The starting design was a 64-residue minibinder against bacterial 2,3-diphosphoglycerate-dependent phosphoglycerate mutase. It sat with two strands paired to the target's strands and a helix lying across neighboring hydrophobic side chains. All structures here, and all calls on binding, came from computation rather than measurement.

Target: MQLVLNGWHKNVQIFTDSRIRERDYGDLTGLNKDALARIDPKDFELWHRSYDTPPPNGESIKNVEVRVLDFLNEIIPTWEKDDIIFISTHGNSIRPMRRYFEHLSIPEMCSFEHAPGKIYSYNI

Starting binder: NNDPDADGVQVVDVPPRVPLRVLGIEGVDPSKGYAVFRLKKSDIPNLRETLERMEKLAKELAAQ

Backbone model:
């Protein structure tokens, strides 16, 4: 069923950009995080909430931030004052977006709990 | 900068169980789980009400 956005969809420009895709968990893709935390808790802590430690063959939060900032730095200067921009994405791409707009520290960016369905609103 | 009345940039946390199609997002590959929408303010007569409905729906779907 078409929902909230249906009333304006005719005039909406819609695109995707791979720079805001979900964090790549590499070899750990699809595995149960609770099970991983139980099996090797030290390794899990090194990559899960660490800024610069990736899971094997995956991305660190720092790697995600680099590509998300590259995206924001390219696209934000193209926005006009009468534009409204909705970005729908996943939690680990939202972390660097919140850091960018809210000036979070790296520990704050890495540690906040996601709130499913929450909308983060900013003026530019 | 996290002002619910803000009308510039809206970033939506889409939980894994809420596909983009359920939120009324057309023309986007639902398997990607990410998209950008650019509109004009004139296309959204009541932004606050619209955001409240989006957030309520997303939370309801995530609770299923």
């Amino acid at each position: 069923m078409q929902l909230v956005l249906n009333g304006w969809h005719k005039n909406v420009q819609i695109f995707t950009d791979s720079r805001i895709r979900e964090r790549d968990y590499g070899d750990l893709t699809g595995l149960n995080k609770d099970a991983l935390a139980r099996i090797d808790p030290k390794d899990f802590e090194l990559w899960h909430r660490s800024y610069d430690t990736p899971p094997p063959n995956g991305e660190s939060i720092k790697n995600v931030e680099v590509r998300v900032l590259d995206f924001l730095n390219e696209i934000i200067p193209t926005w006009e004052k009468d534009d409204i921009i909705f970005i729908s994405t996943h939690g680990n791409s939202i972390r660097p977006m919140r850091r960018y707009f809210e000036h979070l520290s790296i520990p704050e960016m890495c540690s906040f709990e996601h709130a499913p369905g929450k909308i983060y609103s900013y003026n530019i | 900068n996290n002002d619910p009345d803000a009308d510039g940039v809206q970033v939506v946390d889409v939980p894994p169980r809420v596909p983009l199609r359920v939120l009324g997002i057309e023309g986007v590959d639902p398997s990607k789980g990410y998209a950008v929408f650019r509109l004009k303010k004139s296309d959204i007569p009541n932004l606050r009400e619209t955001l409240e409905r989006m957030e309520k729906l997303a939370k309801e779907l995530a609770a299923q």

The binder's first strand, Val9 to Val14, ran between the target segments around Ile87 and Tyr120. Its second, Ala35 to Lys40, ran between target Phe15 and Phe86 and ended at an acidic patch of Glu80, Asp82 and Asp83. Each trial changed binder residues in the current lead, meaning the best design so far.

Trial 1 made Asn1→Asp/Val9→Ser/Arg38→Tyr. Asn1 had hydrogen-bonded to target Phe101, Val9 lay against target Trp79, Phe101 and Ile124, and Arg38 formed a salt bridge with target Asp83. Predicted binding was far weaker. The variant could not be placed reliably, so losing a hydrophobic anchor and a charge pair is only a plausible explanation.

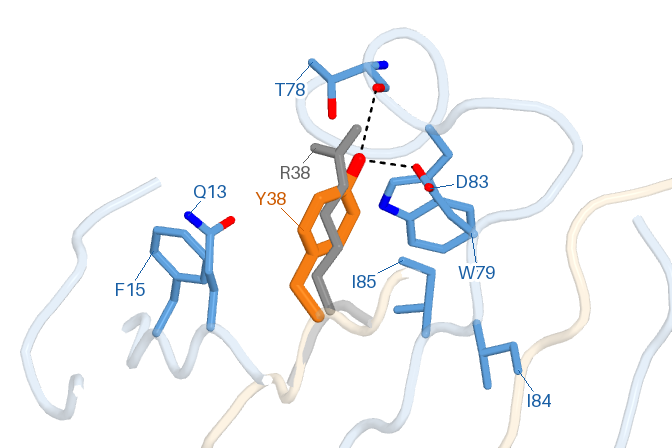
Arg38→Tyr near target Thr78 and Asp83, with the old side chain gray, the new one orange and target residues blue. Each close-up shows one of several predicted models, with close polar atoms joined by dashes; the text counts only contacts that most of the models share.

Trial 2 tried Asp7→Glu/Asp13→Leu/Pro16→Glu. Asp7's backbone had bonded to target Asn123, Asp13 touched target Ile94, and Pro16 had no consistent partner. The result was a large predicted gain, and this became the current lead. The pose shifted, sliding the first strand about two residues along its partners. Leu13 nestled among target Ile87, Met97, Tyr120 and Tyr122, Glu7 formed a salt bridge with target Lys81, and Glu16 met target Thr89 and His90. Leucine probably suited that hydrophobic surface better than a carboxylate, which is costly to bury, though its contribution was not isolated.

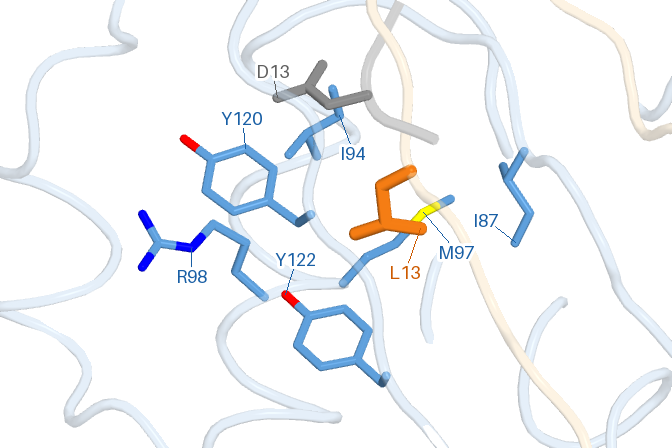
Asp13→Leu among target Ile87, Met97, Tyr120 and Tyr122, with the old binder overlaid on the new pose.

Trial 3 introduced Val14→Ile/Arg21→Tyr/Lys40→Arg. Val14 had touched target Ser88 and Ile119, Arg21 grazed target Leu3, and Lys40 paired with target Glu80 and Asp83. Predicted binding held level, and, as with every tie, the changes were dropped. Ile14 added target Phe86, Tyr21 stayed peripheral and Arg40 kept both salt bridges, suggesting that either positive side chain could serve.

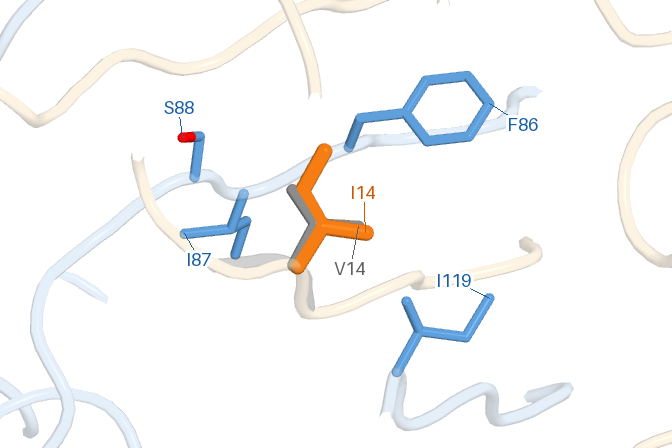
Val14→Ile beside target Phe86, Ser88 and Ile119.

Trial 4 was Val9→Ile/Val22→Thr/Glu55→Arg. Val9 had rested on target Trp79, Asp83 and Ile124, Val22 skimmed target Leu3 and Leu5, and Glu55 bonded to the backbone of target Ile119. The set was computed to be neutral. Ile9 also reached target Glu80, while Arg55 touched Ile119 without the hydrogen bond. The main hydrophobic contacts apparently changed little.

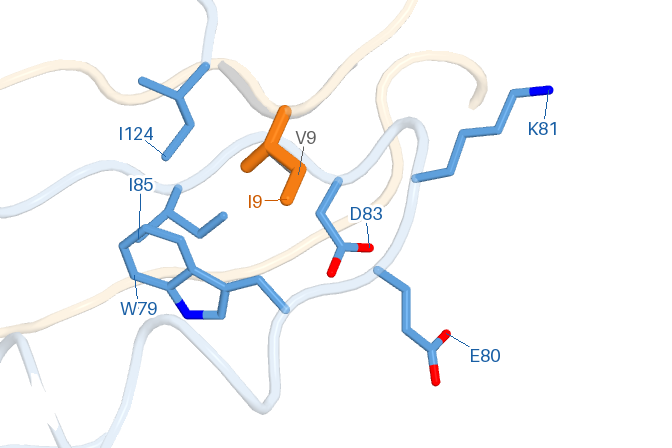
Val9→Ile near target Trp79, Glu80 and Ile124.

Trial 5 combined Lys41→Asn/Glu55→Leu. Lys41 had lain along target Asp82 and Ile84, and Glu55 against target Ile119. Predicted binding was weaker. Asn41 kept its contacts, but Leu55 hardly reached the target, and binder Gln10 lost hydrogen bonds to target Ser121 and Tyr122. Those losses, or removing a positive charge beside the acidic patch, may have been responsible.

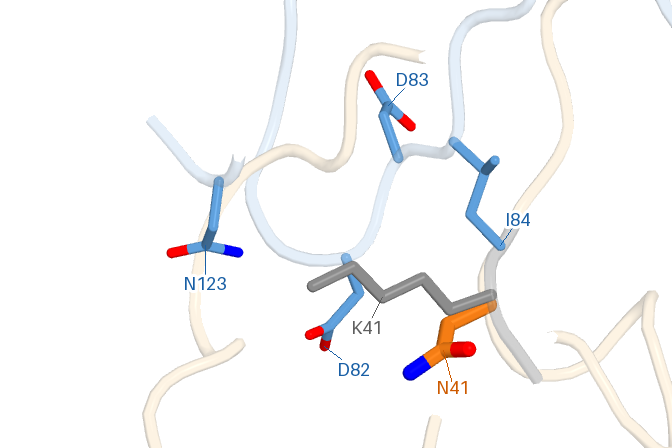
Lys41→Asn beside target Asp82 and Ile84.

In trial 6, Glu7→Asp/Met54→Gln replaced the partners of target Lys81 and Phe86, respectively. There was no clear predicted change. Asp7 lost the salt bridge and sat near the like charge of target Asp82, while Gln54 left Phe86. Both look costly, so the contacts do not explain the tie.

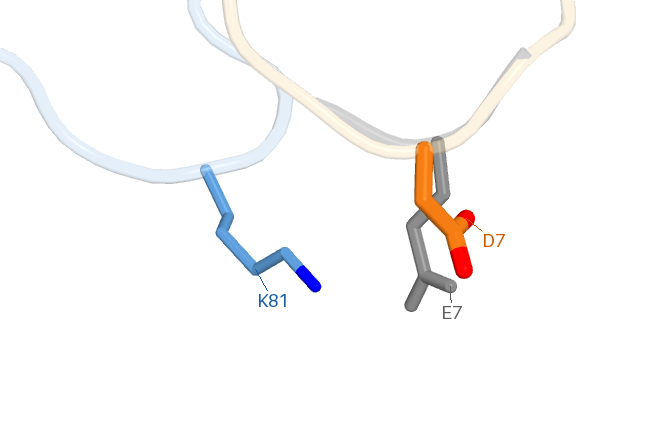
Glu7→Asp near target Lys81.

Trial 7 made Val12→Ile/Asp43→Glu. Binder Val12 had touched target Ile84 and Phe86, and Asp43 touched target Asn11. Predicted binding stayed about the same. Ile12 retained the backbone bonds to target Ile85 and Ile87, as might be expected of another strand-friendly, beta-branched residue, and Glu43 hydrogen-bonded to Asn11.

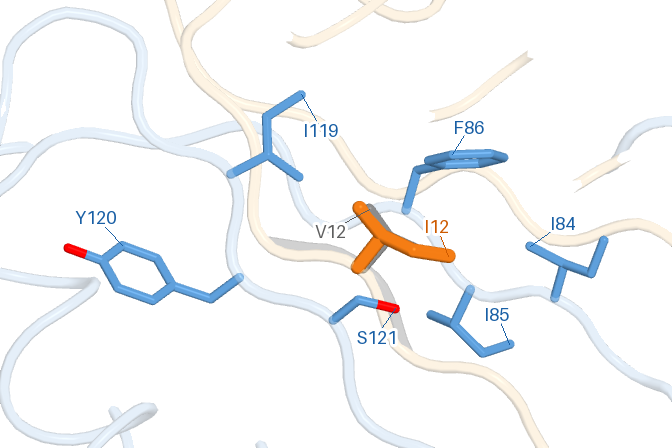
Binder Val12→Ile beside target Ile84 and Phe86.

Trial 8 tested Asp3→Asn/Glu7→Asp/Ile25→Thr. Asp3 had brushed target Asn123, Glu7 paired with target Lys81, and Ile25 covered target Val12 and Ile14. Neither gain nor loss was predicted. Asn3 stayed marginal, Asp7 gave up the salt bridge and Thr25 had no regular partner, hinting that these contacts were dispensable here.

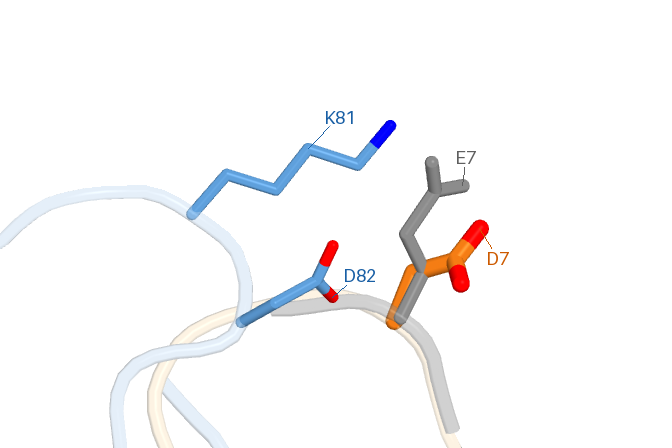
Glu7→Asp near target Lys81 and Asp82.

Trial 9 brought Glu7→Asp/Glu16→Ala/Tyr34→Glu. On the target, Glu7 had engaged Lys81, Glu16 met Thr89 and His90, and Tyr34 spread over the loop from Thr16 to Arg21. The computed effect was negligible. Asp7 again lost its salt bridge, but Ala16 kept the backbone bond to Thr89. Glu34 covered less of the loop and hydrogen-bonded to His90, possibly an even trade.

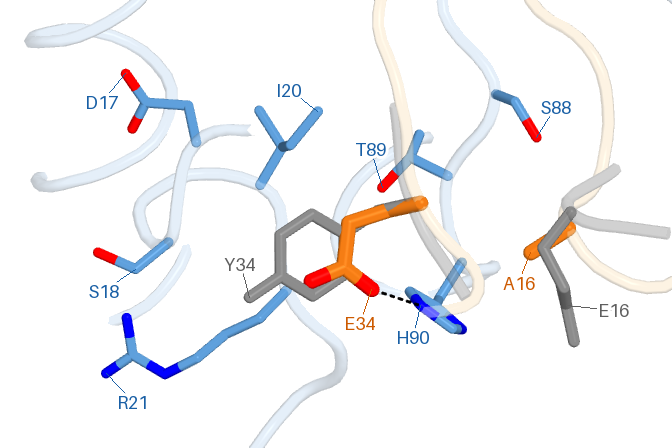
Tyr34→Glu and Glu16→Ala near target Arg21, Thr89 and His90.

Trial 10 was Pro15→Tyr/Leu39→Met. Pro15 had touched target Gly117, and Leu39 sat among target Trp8, Val12, Ile84 and Phe86. Predicted binding scarcely moved. Tyr15 reached target Ile94, His114 and Tyr120, while Met39 lost Trp8. The two effects may have canceled, or both may have been small.

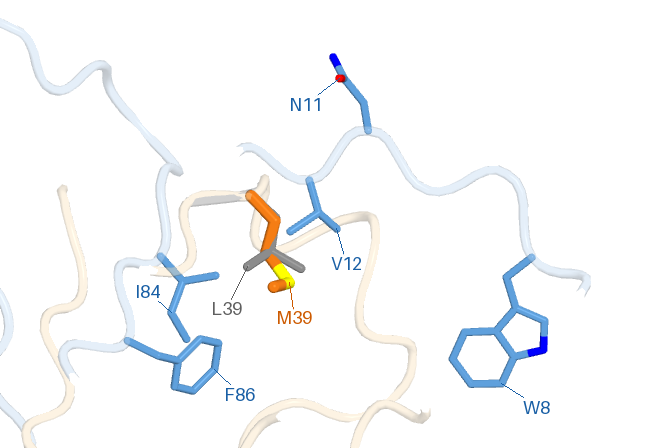
Leu39→Met among target Trp8, Val12, Ile84 and Phe86.

Trial 11 paired Pro19→Val/Thr50→Val. Pro19 had leaned on target Ser88, while Thr50 lacked a lasting contact. The pair was computed to be favorable and joined the current lead. Val19 now met target Phe86 and Val50 met target Leu3. This new hydrophobic packing from both helices presumably outweighed losses elsewhere, including binder Leu51's contact with Phe86.

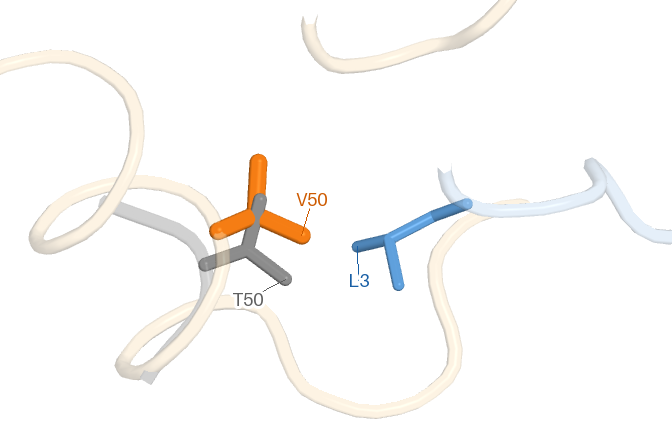
Thr50→Val beside target Leu3.

Trial 12 tried Val11→Phe/Tyr34→Phe/Ser42→Ala. Val11 had fitted against target Trp79, Phe101 and Ile124, Tyr34 covered the target loops around Asp17 and Thr89, and Ser42 had no regular partner. A predicted loss followed. Phe11 reached further, to target Ile85, Ile87 and Met97, but binder Val9 lost target Ile124, and Phe34 retained only target Ile20 and Arg21. Crowding at position 11 or the missing tyrosine hydroxyl could account for it.

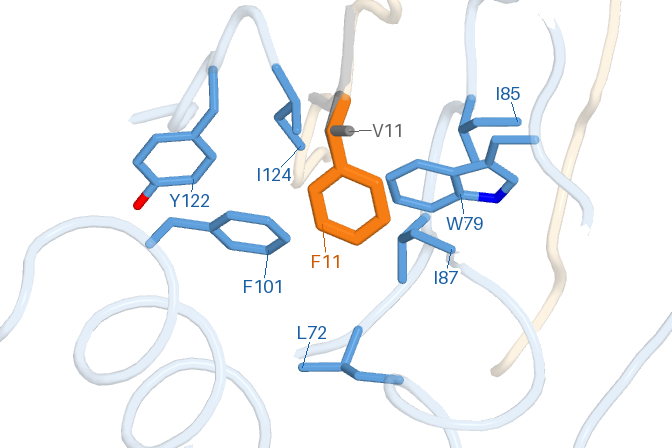
Val11→Phe among target Trp79, Ile87, Phe101 and Ile124.

Trial 13 made Val11→Met/Val14→Tyr/Glu16→Leu. Val11 had occupied that same pocket, Val14 paired with the backbone of target Ile87 and Thr89, and Glu16 lightly touched target Ser88 to His90. The combination was computed to be unfavorable. Met11 added Ile87 and Leu16 met Ser88, while Tyr14 reached target Gly117 and lost the Thr89 bond. Binder Gly8 also lost its backbone bond to target Asp82, so the larger side chains may have disturbed strand pairing.

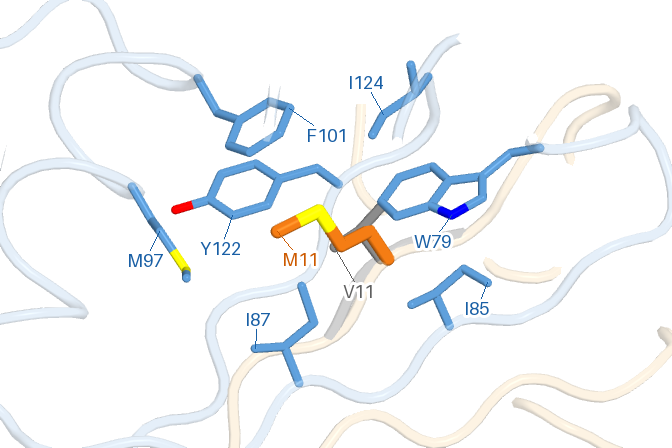
Val11→Met among target Trp79, Ile87, Phe101 and Ile124.

Trial 14 introduced Val19→Ile/Pro45→Leu. Val19 had rested on target Phe86, and Pro45 just reached target Val4. Predicted binding was much weaker. The binder took a different pose, with Ile19 pairing to target Ile85 and Ile87, formerly partners of the first strand, and Leu45 making no consistent contact. Extra bulk or a loop freed of its proline might have upset the fold.

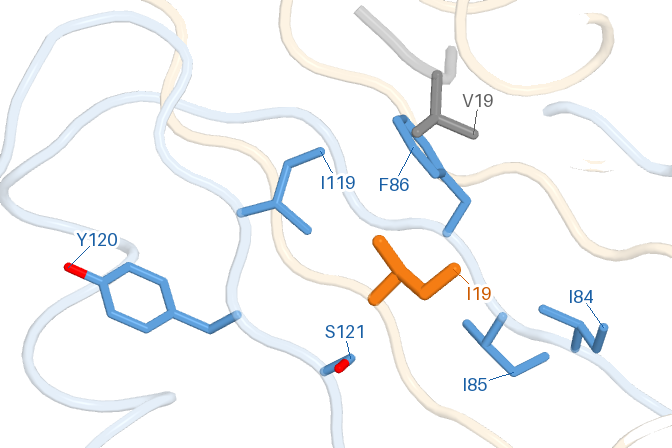
Val19→Ile near target Ile85 and Phe86, with the old binder overlaid on the new pose.

Trial 15 was Ala6→Glu/Val12→Ile. Ala6's backbone had bonded to target Asn123, and binder Val12 lay against target Ile84 and Phe86. The prediction was essentially unchanged. Glu6 kept that bond, which needs no particular side chain, and Ile12 exchanged Ile84 for target Ile119, seemingly at no net cost.

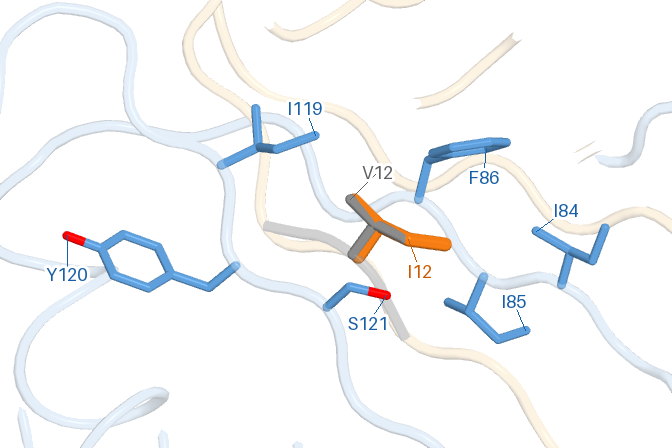
Binder Val12→Ile near target Ile84, Phe86 and Ile119.

Trial 16 tested Gln10→Asn/Lys32→Ile. Gln10 had hydrogen-bonded to target Ser121, Tyr122 and Asn123, while Lys32 grazed target His90. Predicted binding was stronger, and both changes entered the current lead. Asn10 gave up those bonds but kept its backbone pairing with target Asp83 and Ile85. Ile32 settled on target Thr16, and binder Val36 gained target Phe71. The added nonpolar contact may have helped, though neither change was tested alone.

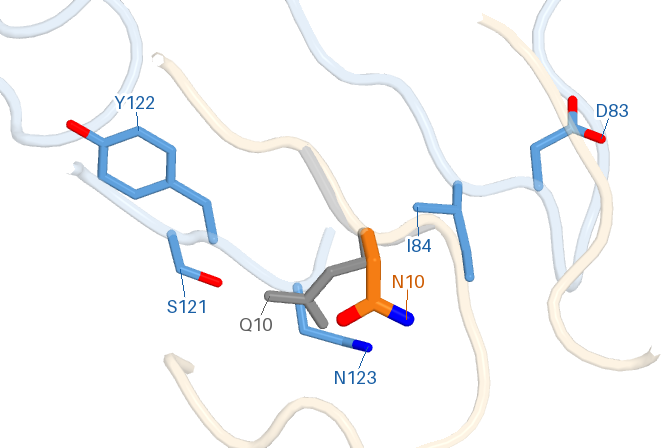
Gln10→Asn near target Ile84, Ser121 and Asn123.

Trial 17 combined Val36→Trp/Asp43→Ile. Val36 had touched target Phe15 and Phe71, and Asp43 hydrogen-bonded to target Asn11. The pair was computed to make little difference. Trp36 extended to target Ile75, Trp79, Ile85 and Ile87, and Ile43 lay against target Trp8 and Asn11. Binder Arg38 lost Trp79, however, so the big ring perhaps partly replaced existing packing.

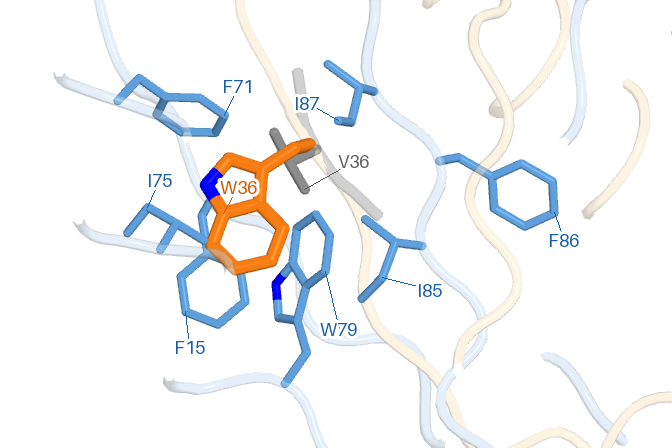
Val36→Trp among target Phe15, Phe71, Ile75 and Trp79.

Trial 18 made Arg17→Leu/Lys59→Leu. Arg17 had brushed target Ser88, and Lys59 touched target Gly117. Predicted binding remained level. Leu17 found no stable partner and Leu59 simply kept Gly117, so neither appeared to bury much new surface.

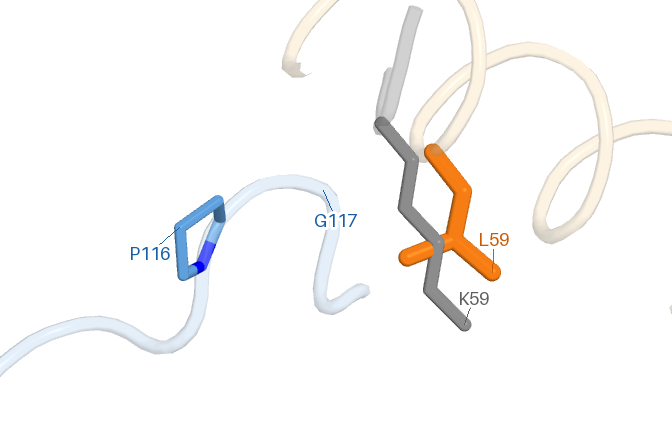
Lys59→Leu beside target Pro116 and Gly117.

Trial 19 tried Val22→Ile/Ile25→Val. Val22 had no persistent contact, while Ile25 covered target Val12 and Ile14. The outcome was a predicted loss. Ile22 reached target Leu5, and Val25 kept Ile14 but traded Val12 for target His9. Since Thr25 had shed both contacts in a neutral trial, the contacts do not readily explain this result.

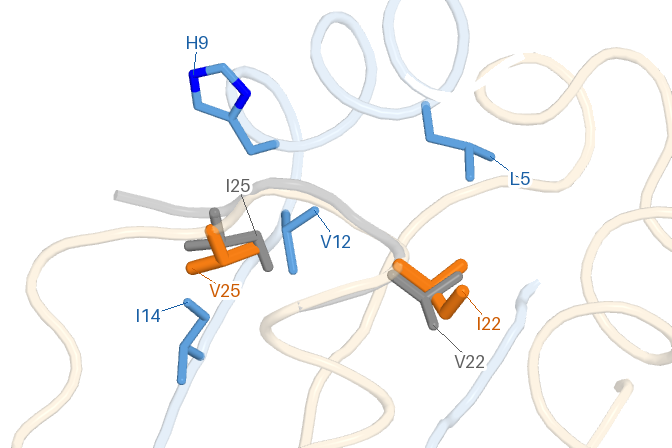
Ile25→Val and Val22→Ile near target Leu5, His9, Val12 and Ile14.

The best design overall came from trial 16, with far stronger predicted binding than the start and a confidently modelled interface. It carried Asp7→Glu/Gln10→Asn/Asp13→Leu/Pro16→Glu/Pro19→Val/Lys32→Ile/Thr50→Val.

Final binder: NNDPDAEGVNVVLVPERVVLRVLGIEGVDPSIGYAVFRLKKSDIPNLREVLERMEKLAKELAAQ

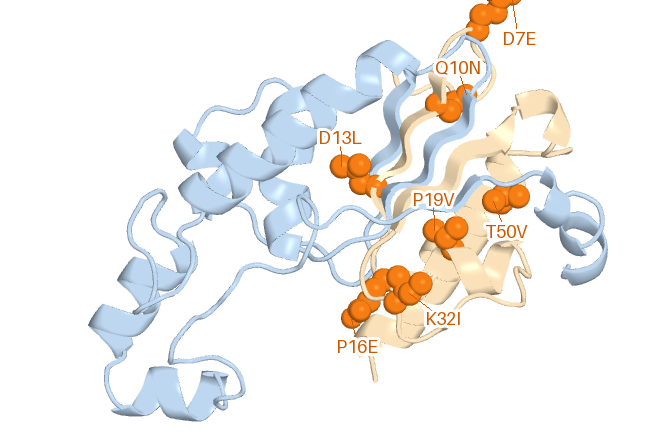
The final complex, with the target pale blue, the binder pale orange and side chains that differ from the start as orange spheres.

Against this target, the predictions favored two backbone-paired strands with medium-sized hydrophobic side chains. On the first, binder Val9 and Val11 covered target Trp79 and Ile124, and Leu13 filled the patch around target Ile87, Met97 and Tyr120. Binder Val12, Val19, Phe37 and Leu39 surrounded target Phe86. Positive residues at binder positions 38 and 40 matched the acidic patch at target Glu80 and Asp83, while binder Ile32 and Tyr34 covered the target's Thr16 loop.

The predictions disfavored sets that made binder position 9 polar while removing Arg38, enlarged Val11, replaced both Lys41 and Glu55, or altered Val19 with Pro45 or Val22 with Ile25. Because changes came in groups, these are warnings about combinations. Binder positions 7, 43 and 59 were tolerant, and extra bulk was no guarantee of a predicted gain. The favored designs added modest hydrophobic contact while keeping the strands paired.